# Designing a minibinder against Timquatrovirus Cro protein

The target is the Cro protein of Timquatrovirus.

Target sequence: MAAMTAPRHELRWNPGKVSKTLARLGIRDRTALAKRVGMPKSTIYAAFDADWSGVATTNVLAQVAGTLGVSLLDLVTEPAPRQNRKVQKTAPRPSVQKTGMTVVV

Starting binder sequence: PFSESLREAFRRLIRNVARQNGMSEETIKALLRLLDEYFEADDPEALNELLVKIVREVSALASDD

Backbone model:
């Protein structure tokens, strides 16, 4: 399945604001966040790095902001246009299924 | 896939944004209609762009240059 269709704009978590906001709500780590918003841990771990950085996808952002009732500005930075012109987010890297093609990439 | 819980969460997000920024009921209704329309269409790109527009609006309201 090719996921070449990237959104025209990308929202990213603001790690400092996320960390501070979640701490105020008693949420100390990604496991606690997953519990609080009722999402699988794997989904939250994919959405946030341990330092609370990462890409704020529609599903996760809506669930987190909607459930916690926090301001969007407390979670994400200003939206930015994707800098990649046509390049898919997977970039012509060797696919996870095939690593034998790491000669040049 | 989109779920009822995502729709509820998105509704809550819209209500929270409206409350936090003093948006009119007409604006809230318009956003909720767009949400409903995009949810019915199962169009994740449209939902993403709706979120982007909301964040931009909130940013613009918070910025005073």
């Amino acid at each position: 399945m090719a996921a070449m269709t990237a959104p025209r704009h990308e929202l990213r978590w603001n790690p400092g604001k996320v960390s501070k906001t979640l701490a105020r709500l008693g949420i100390r780590d990604r496991t606690a966040l997953a519990k609080r918003v009722g999402m699988p841990k794997s989904t939250i771990y994919a959405a946030f790095d341990a330092d609370w950085s990462g890409v704020a996808t529609t599903n996760v952002l809506a669930q987190v902001a909607g459930t916690l009732g926090v301001s969007l500005l407390d979670l994400v930075t200003e939206p930015a246009p994707r800098q990649n012109r046509k390049v898919q987010k997977t970039a012509p890297r060797p696919s996870v299924q095939k690593t034998g093609m790491t000669v040049v990439v | 896939p989109f779920s009822e819980s995502l729709r509820e969460a998105f509704r809550r997000l819209i209500r929270n944004v409206a409350r936090q920024n003093g948006m009119s009921e007409e604006t809230i209704k318009a956003l909720l209609r767009l949400l409903d329309e995009y949810f019915e269409a199962d169009d994740p790109e449209a939902l993403n762009e709706l979120l982007v527009k909301i964040v931009r609006e909130v940013s613009a309201l918070a910025s005073d240059d």

Every structure and outcome here is a computed prediction, and nothing was measured in a lab.

## The binding faces of helices 1 and 3

The first candidate applies Phe10→Tyr + Asn16→Tyr + Ser59→Arg to the starting binder, the initial template. In helix 1, Phe10 rests on the target's Ala62 and Asn16 grazes its Ala65, Gly66 and Gly69; in helix 3, Ser59 brushes its Leu73 and Glu78. The candidate is predicted to bind much more weakly and is dropped. No reliable complex emerges, so the contacts cannot show which edit is responsible.

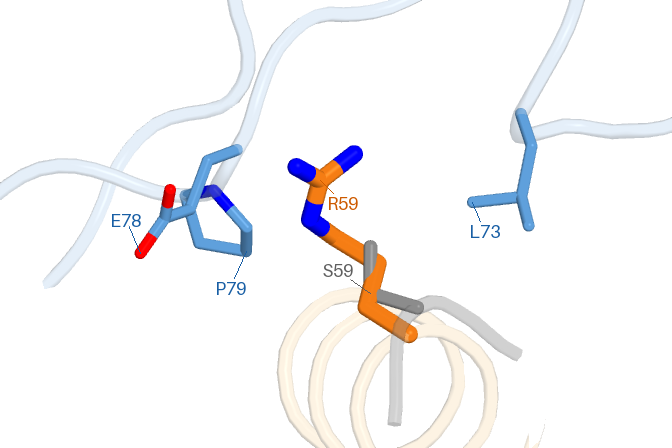
Ser59→Arg near the target's Leu73, Glu78 and Pro79, with the old side chain in gray, the new one in orange and target residues in blue. Throughout, dashed lines are the polar contacts of just the one model drawn; a bond that most other predictions lack is treated as absent in the text.

Val17→Thr changes a helix 1 residue lying against the target's Leu72. Predicted binding stays about the same, and the template stands. Threonine keeps that contact, reaches the target's Ser71 and hydrogen-bonds to the Leu72 backbone. Other contacts shift both ways, with binder Val55 leaving the target's Leu11 and Val76, so gains and losses may cancel.

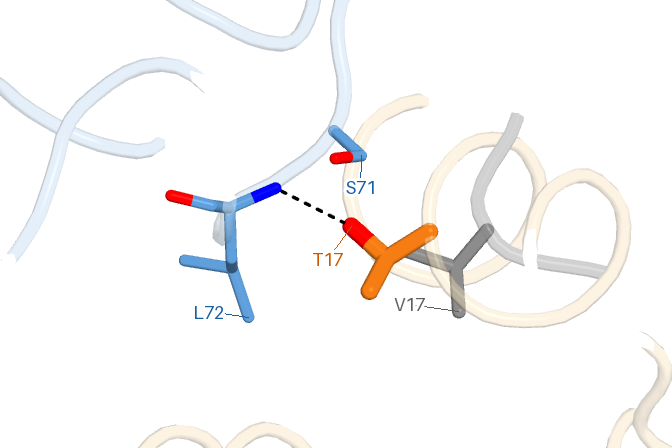
Val17→Thr beside the target's Ser71 and Leu72.

Next comes Ala9→Gly + Arg12→Leu + Leu51→Met. Ala9 and Arg12 in helix 1 meet the target's Gln63 and Gly66 respectively, while Leu51 in helix 3 covers its Thr58 and Leu61. Much weaker binding is predicted, and the edits are discarded. There is no trustworthy pose to inspect; glycine may loosen the helix, but this group cannot establish that.

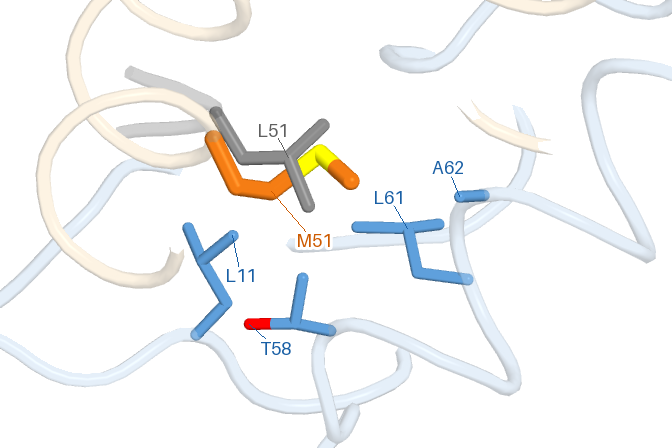
Leu51→Met among the target's Leu11, Thr58, Leu61 and Ala62.

Ala9→Tyr, on its own, enlarges the small residue facing the target's Gln63. This candidate is predicted to bind far more weakly and is set aside. It finds no dependable placement, probably because a bulky ring cannot fit where helix 1 runs close to the target's helix.

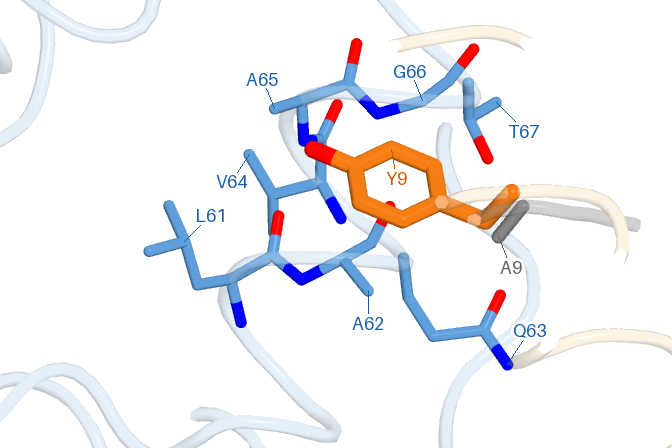
Ala9→Tyr laid onto the template's pose, alongside the target's Leu61 through Thr67.

Leu13→Ala + Val17→Thr + Leu47→Ile involves both helices. Leu13 in helix 1 nestles among the target's Ala62, Ala65 and Leu72, Val17 also meets Leu72, and Leu47 in helix 3 skims the target's Thr58. The combination is predicted to bind more tightly and becomes the template. Ala13 makes only light contact, Thr17 again bonds to the Leu72 backbone, and Ile47 has no lasting partner. The binder's Phe10 and Asn48 gain contact with Thr58, and its Leu6 with the target's Gln63, although some helix 3 contacts lapse. A smaller residue 13 may let helix 1 settle differently, but no single edit can take the credit.

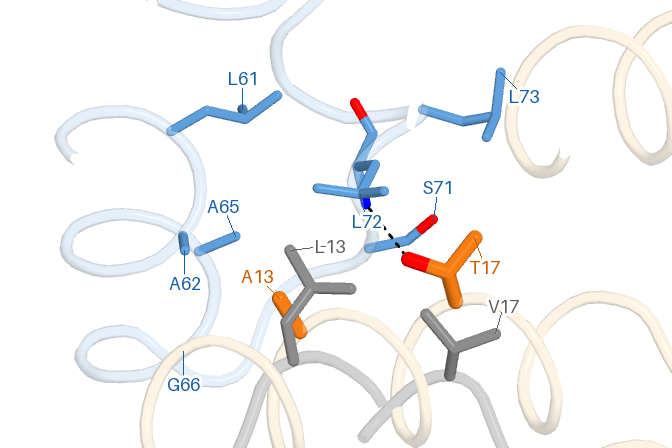
Leu13→Ala + Val17→Thr against the target's Ala62, Ala65, Gly66, Ser71 and Leu72.

Leu51→Met now appears alone, replacing a leucine that leans on the target's Thr58. The prediction is essentially unchanged, so leucine stays. Methionine trades Thr58 for the target's Leu61 and Leu72, suggesting that a flexible hydrophobic chain can find an equivalent fit here.

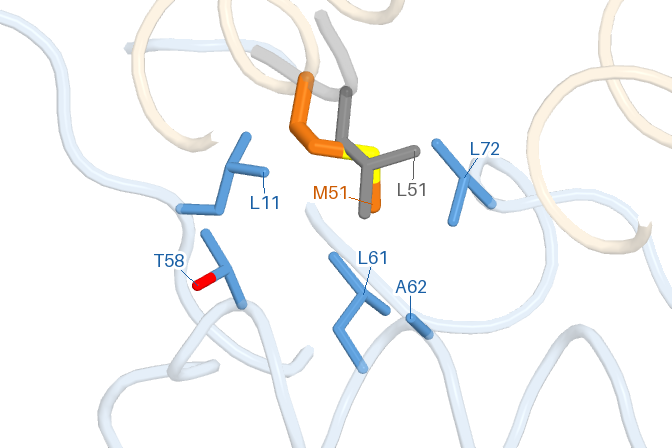
Leu51→Met with the target's Thr58, Leu61 and Leu72.

In Arg12→His + Ala13→Ser + Glu49→Lys, the outgoing Arg12 lies over the target's Gly66, Ala13 lightly meets the surface from Ala62 to Leu72, and Glu49 in helix 3 hydrogen-bonds to the target's His9. The result is predicted to bind much more weakly and is not kept. The binder adopts a different pose, with His12 against the target's His9, Ser13 bonded to its Thr58 and Lys49 unengaged. The edits appear to disfavor the earlier arrangement, though their shares are unknown.

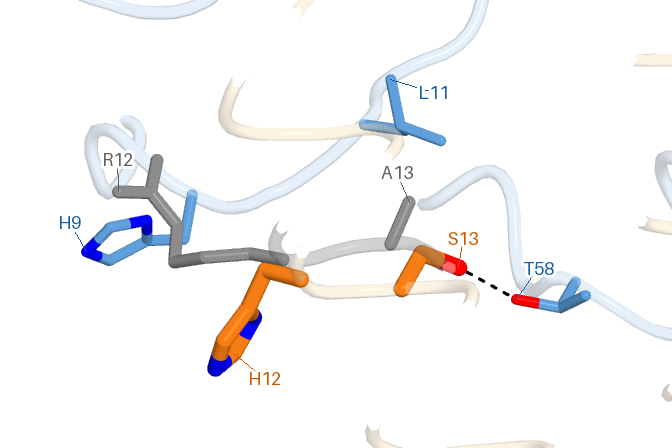
Ala13→Ser + Arg12→His near the target's His9, Leu11 and Thr58, with the template laid onto the candidate's pose.

## The rim of the interface

Gln20→Met alters a helix 1 residue touching the target's Ser71. It is predicted to bind about as tightly as the template, which is retained. Methionine makes the same contact, so the glutamine amide seems to contribute little.

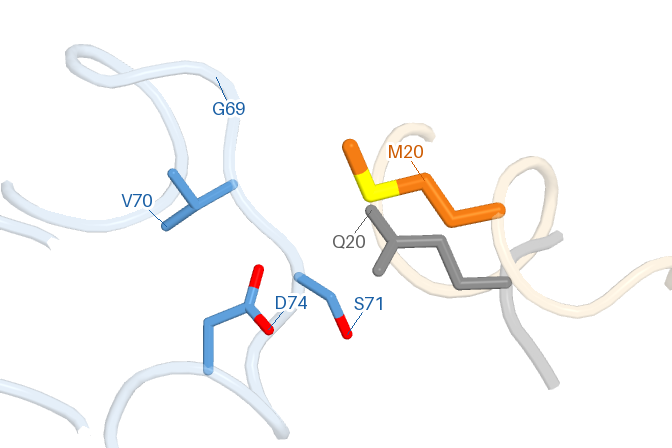
Gln20→Met near the target's Gly69, Val70, Ser71 and Asp74.

Ser5→Arg + Ala9→Asn + Ser59→Arg spans the interface. In this template, Ser5, early in helix 1, has no consistent partner, Ala9 meets the target's Ala62 and Gln63, and Ser59 touches its Glu78. Tighter binding is predicted, and all these edits enter the template. Arg5 hydrogen-bonds to the backbone of the target's Val37. Asn9 lies along the target's Gln63 and Gly66 and bonds to its Thr67, apparently fitting where tyrosine could not. Arg59 rests on the target's Leu73 and forms a salt bridge with Glu78, despite the nearby positive charge of the target's Lys17. Any of these polar links could contribute.

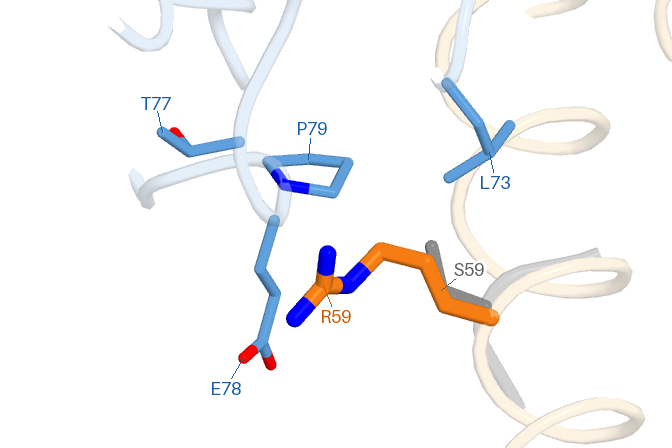
Ser59→Arg beside the target's Leu73, Thr77, Glu78 and Pro79.

Arg59→Tyr replaces the arginine that contacts the target's Leu73 and pairs with its Glu78. The candidate is predicted to bind far more weakly, so arginine remains. Tyrosine lies against the target's Leu73, Thr77 and Glu78 and hydrogen-bonds to its Lys17 and Val76 backbone. However, the salt bridge disappears, as does binder Asn48's bond to the target's His9 backbone. Charge pairing probably matters more here than added contact area.

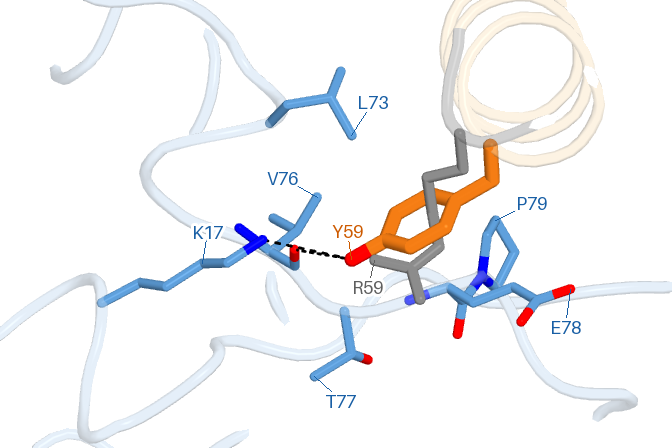
Arg59→Tyr among the target's Lys17, Leu73, Val76, Thr77 and Glu78.

## Along helix 1 and across to helix 3

Phe10→Tyr adds a hydroxyl to the ring that sits on the target's Thr58 and Ala62. This candidate is predicted to bind more tightly and takes over as the template. The ring keeps its contacts and adds the target's Asn59, while Tyr10 hydrogen-bonds to the side chains and backbones of Thr58 and Asn59. The hydroxyl likely satisfies polar groups that phenylalanine could only cover. The first candidate carried this edit too, so its effect evidently depends on the accompanying residues.

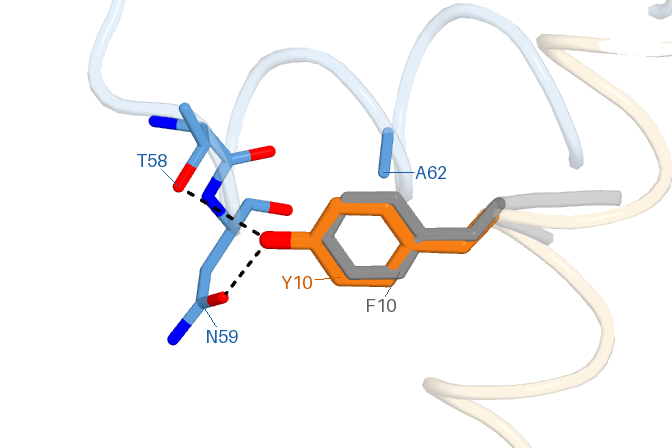
Phe10→Tyr against the target's Thr58, Asn59 and Ala62.

The next candidate is Asn16→Tyr + Gln20→Asp + Ile54→Val. Asn16 rests on the target's Gly69, Gln20 now only skims its Gly69, Ser71 and Asp74, and Ile54 in helix 3 has no stable contact. Predicted binding is much weaker, leaving the template unchanged. Tyr16 stays on Gly69 and Val54 grazes the target's Leu72, while Asp20 brings a negative charge close to Asp74. Repulsion is a plausible cause, though it is not isolated.

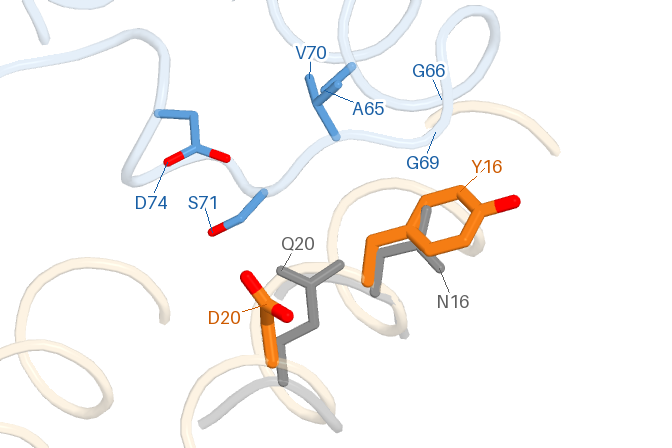
Asn16→Tyr + Gln20→Asp near the target's Gly66, Gly69, Ser71 and Asp74.

Asn16→Tyr + Glu45→Arg + Arg56→Leu again changes the residue over the target's Gly69. In helix 3, Glu45 brushes the target's Arg8 and Arg82, and Arg56 bonds to its His9 while lying against His9 and Pro79. These edits are predicted to make binding far weaker and are left behind. Tyr16 extends to the target's Val70, Arg45 finds no partner and Leu56 retains only Pro79. The binder's Arg5 and Asn48 also lose their bonds to the target's backbone. Giving up the hold on His9 may be costly, as may placing a positive charge near target arginines.

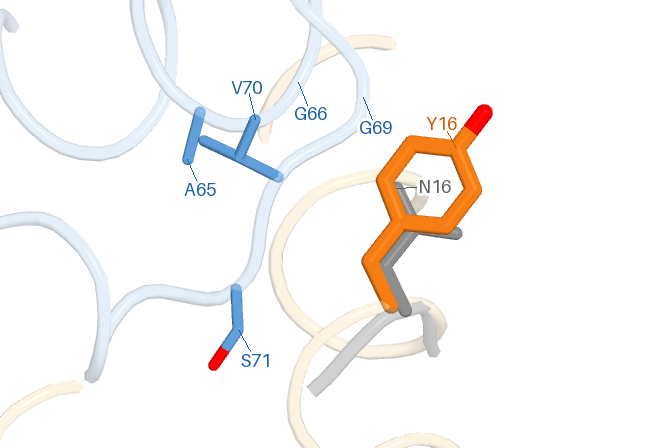
Asn16→Tyr with the target's Gly66, Gly69 and Val70.

Leu6→Glu + Asn16→Tyr + Glu49→Tyr follows. Leu6 in helix 1 covers the target's Asn59 and Gln63, Asn16 meets its Gly69, and Glu49 no longer has a steady partner. The candidate is predicted to bind more weakly and is not adopted. Glu6 keeps Gln63, bonding to it through its own backbone, but leaves Asn59. Tyr16 reaches the target's Val70, and Tyr49 stays unengaged. The binder's Tyr10 loses its bonds to the target's Thr58, and Arg5 its bond to Val37, which may explain the decline.

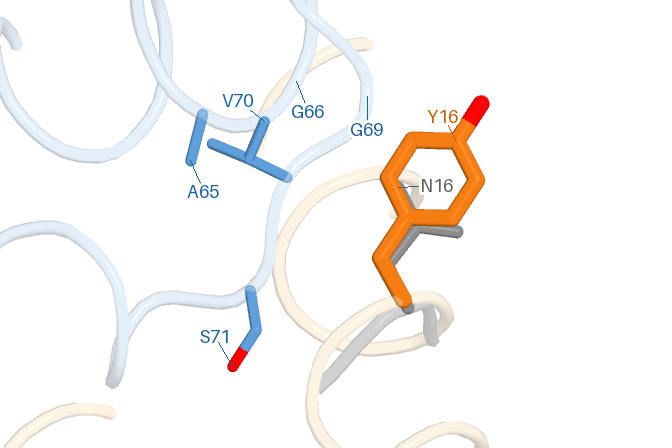
Asn16→Tyr near the target's Ala65, Gly66, Gly69 and Val70.

With Arg5→Trp + Ala13→Gly + Leu51→Phe, the residues replaced are the arginine bonded to the target's Val37 backbone, the alanine lightly touching its Ala62, Ala65, Gly66 and Leu72, and the leucine on its Thr58. Binding is predicted to be much weaker, and the template holds. Trp5 rests on the target's Gln63 without the Val37 bond, Gly13 loses Ala62, and Phe51 spreads over the target's Thr58, Leu61, Ala62 and Leu72. The lost bond, a less stable helix or crowding by the ring could each outweigh that broader contact.

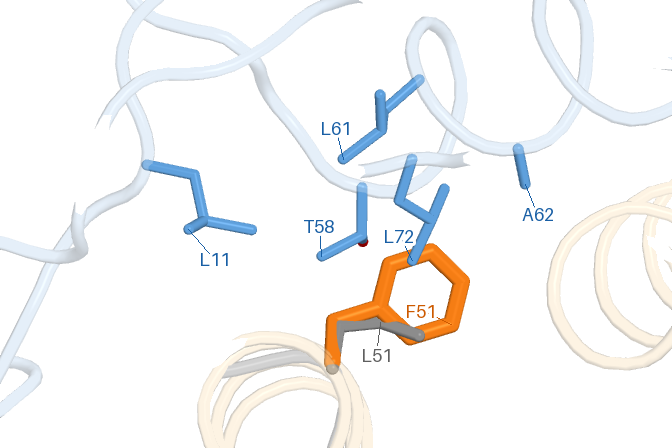
Leu51→Phe among the target's Leu11, Thr58, Leu61, Ala62 and Leu72.

Leu6→Glu alone changes the leucine spanning the target's Asn59 and Gln63. It is predicted to bind more weakly, so leucine is kept. Glutamate touches only Gln63, and binder Tyr10 again loses its bonds to the target's Thr58. Leu6 probably helps seat the tyrosine one helical turn away. This edit could account for the decline in the earlier group that contained it, which leaves Tyr16's own effect uncertain.

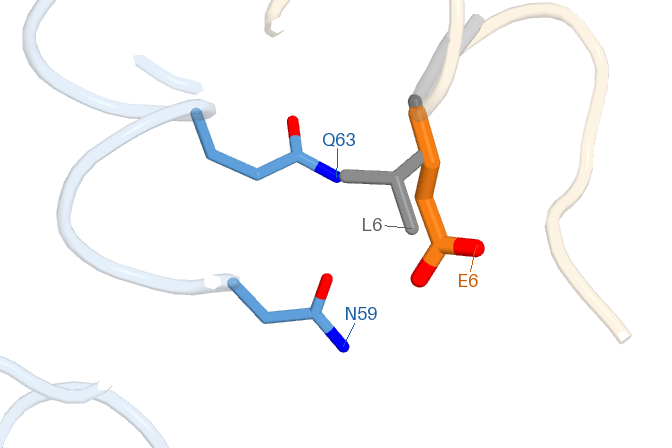
Leu6→Glu beside the target's Asn59 and Gln63.

## Helix 3 and the end of helix 1

Gln20→Pro + Glu49→Asp + Arg59→Pro replaces a glutamine grazing the target's Gly69, Ser71 and Asp74, an unengaged glutamate, and the arginine paired with the target's Glu78. Weaker binding is predicted, and the edits go no further. None of the new residues holds a contact, and binder Arg5 loses its bond to the target's Val37, although the binder's Ala13 and Thr17 gain contact with the target's Leu72 and Leu73 respectively. The missing salt bridge and proline's tendency to disrupt helices are both plausible causes.

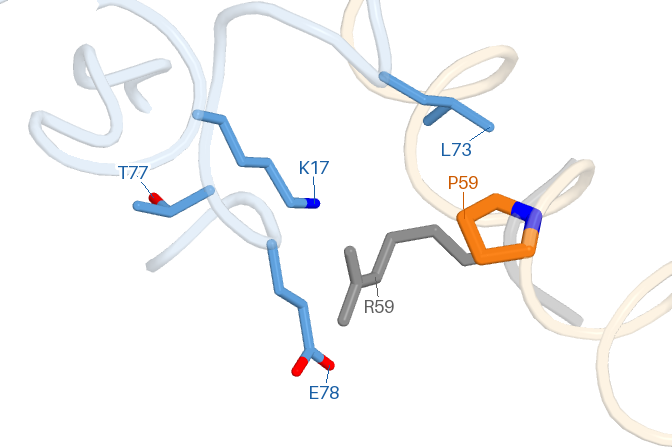
Arg59→Pro near the target's Lys17, Leu73, Thr77 and Glu78.

Glu45→Asp + Asn48→Thr + Leu51→Thr lies wholly in helix 3. Glu45 skims the target's Arg8 and Arg82, Asn48 bonds to its His9 backbone, and both Asn48 and Leu51 rest on its Thr58. The candidate is predicted to bind much more weakly and is dropped. Asp45 touches the target's Pro7, Thr48 bonds to Thr58 and Thr51 shifts to the target's Leu11. The binder's Arg12 and Glu49 gain hydrogen bonds, but Tyr10 loses its bonds to Thr58 and Arg5 its bond to the target's Val37. The shorter side chains may reseat the binder at the expense of helix 1.

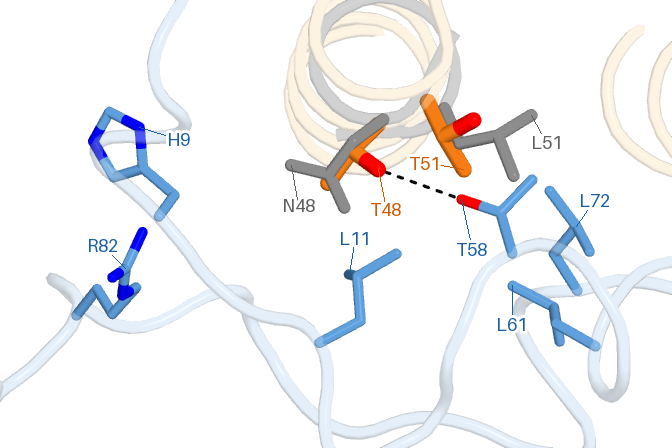
Leu51→Thr + Asn48→Thr with the target's His9, Leu11, Thr58 and Leu61.

## The whole interface

The best design is the last template, carrying Ser5→Arg + Ala9→Asn + Phe10→Tyr + Leu13→Ala + Val17→Thr + Leu47→Ile + Ser59→Arg. It is predicted to bind much more tightly than the starting binder, with a confidently modelled interface.

Final binder sequence: PFSERLRENYRRAIRNTARQNGMSEETIKALLRLLDEYFEADDPEAINELLVKIVREVRALASDD

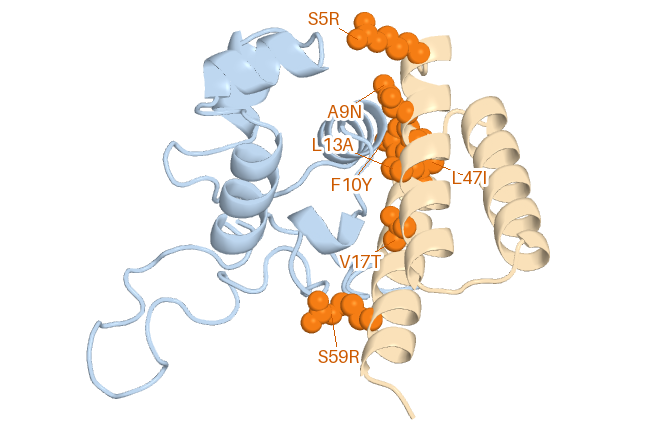
The whole final complex, with the target in pale blue, the binder in pale orange and side chains that differ from the start as orange spheres.

On helix 1, the predictions favor tyrosine at position 10, bonding to the target's Thr58 and Asn59, supported by a hydrophobic Leu6. Both preferences rest on single edits. Grouped edits support Arg5 reaching the target's Val37 backbone, a compact polar Asn9 by its Thr67, and a small Ala13. Thr17 bonds to the target's Leu72 backbone but makes little predicted difference alone.

On helix 3, they favor a positive Arg59 beside the target's Glu78 and accept leucine or methionine at position 51. The binder's Val52, Val55 and Val58, never edited, cover a hydrophobic surface that includes the target's Leu11, Leu72, Leu73, Val76 and Pro79, while its Asn48 and Arg56 hydrogen-bond to the target's His9.

The predictions argue most directly against tyrosine at binder positions 9 and 59 and glutamate at 6. More tentatively, they discourage glycine or proline in the binding helices, tyrosine at 16, an acid at 20 near the target's Asp74, and edits that give up the hydrogen bonds to its His9.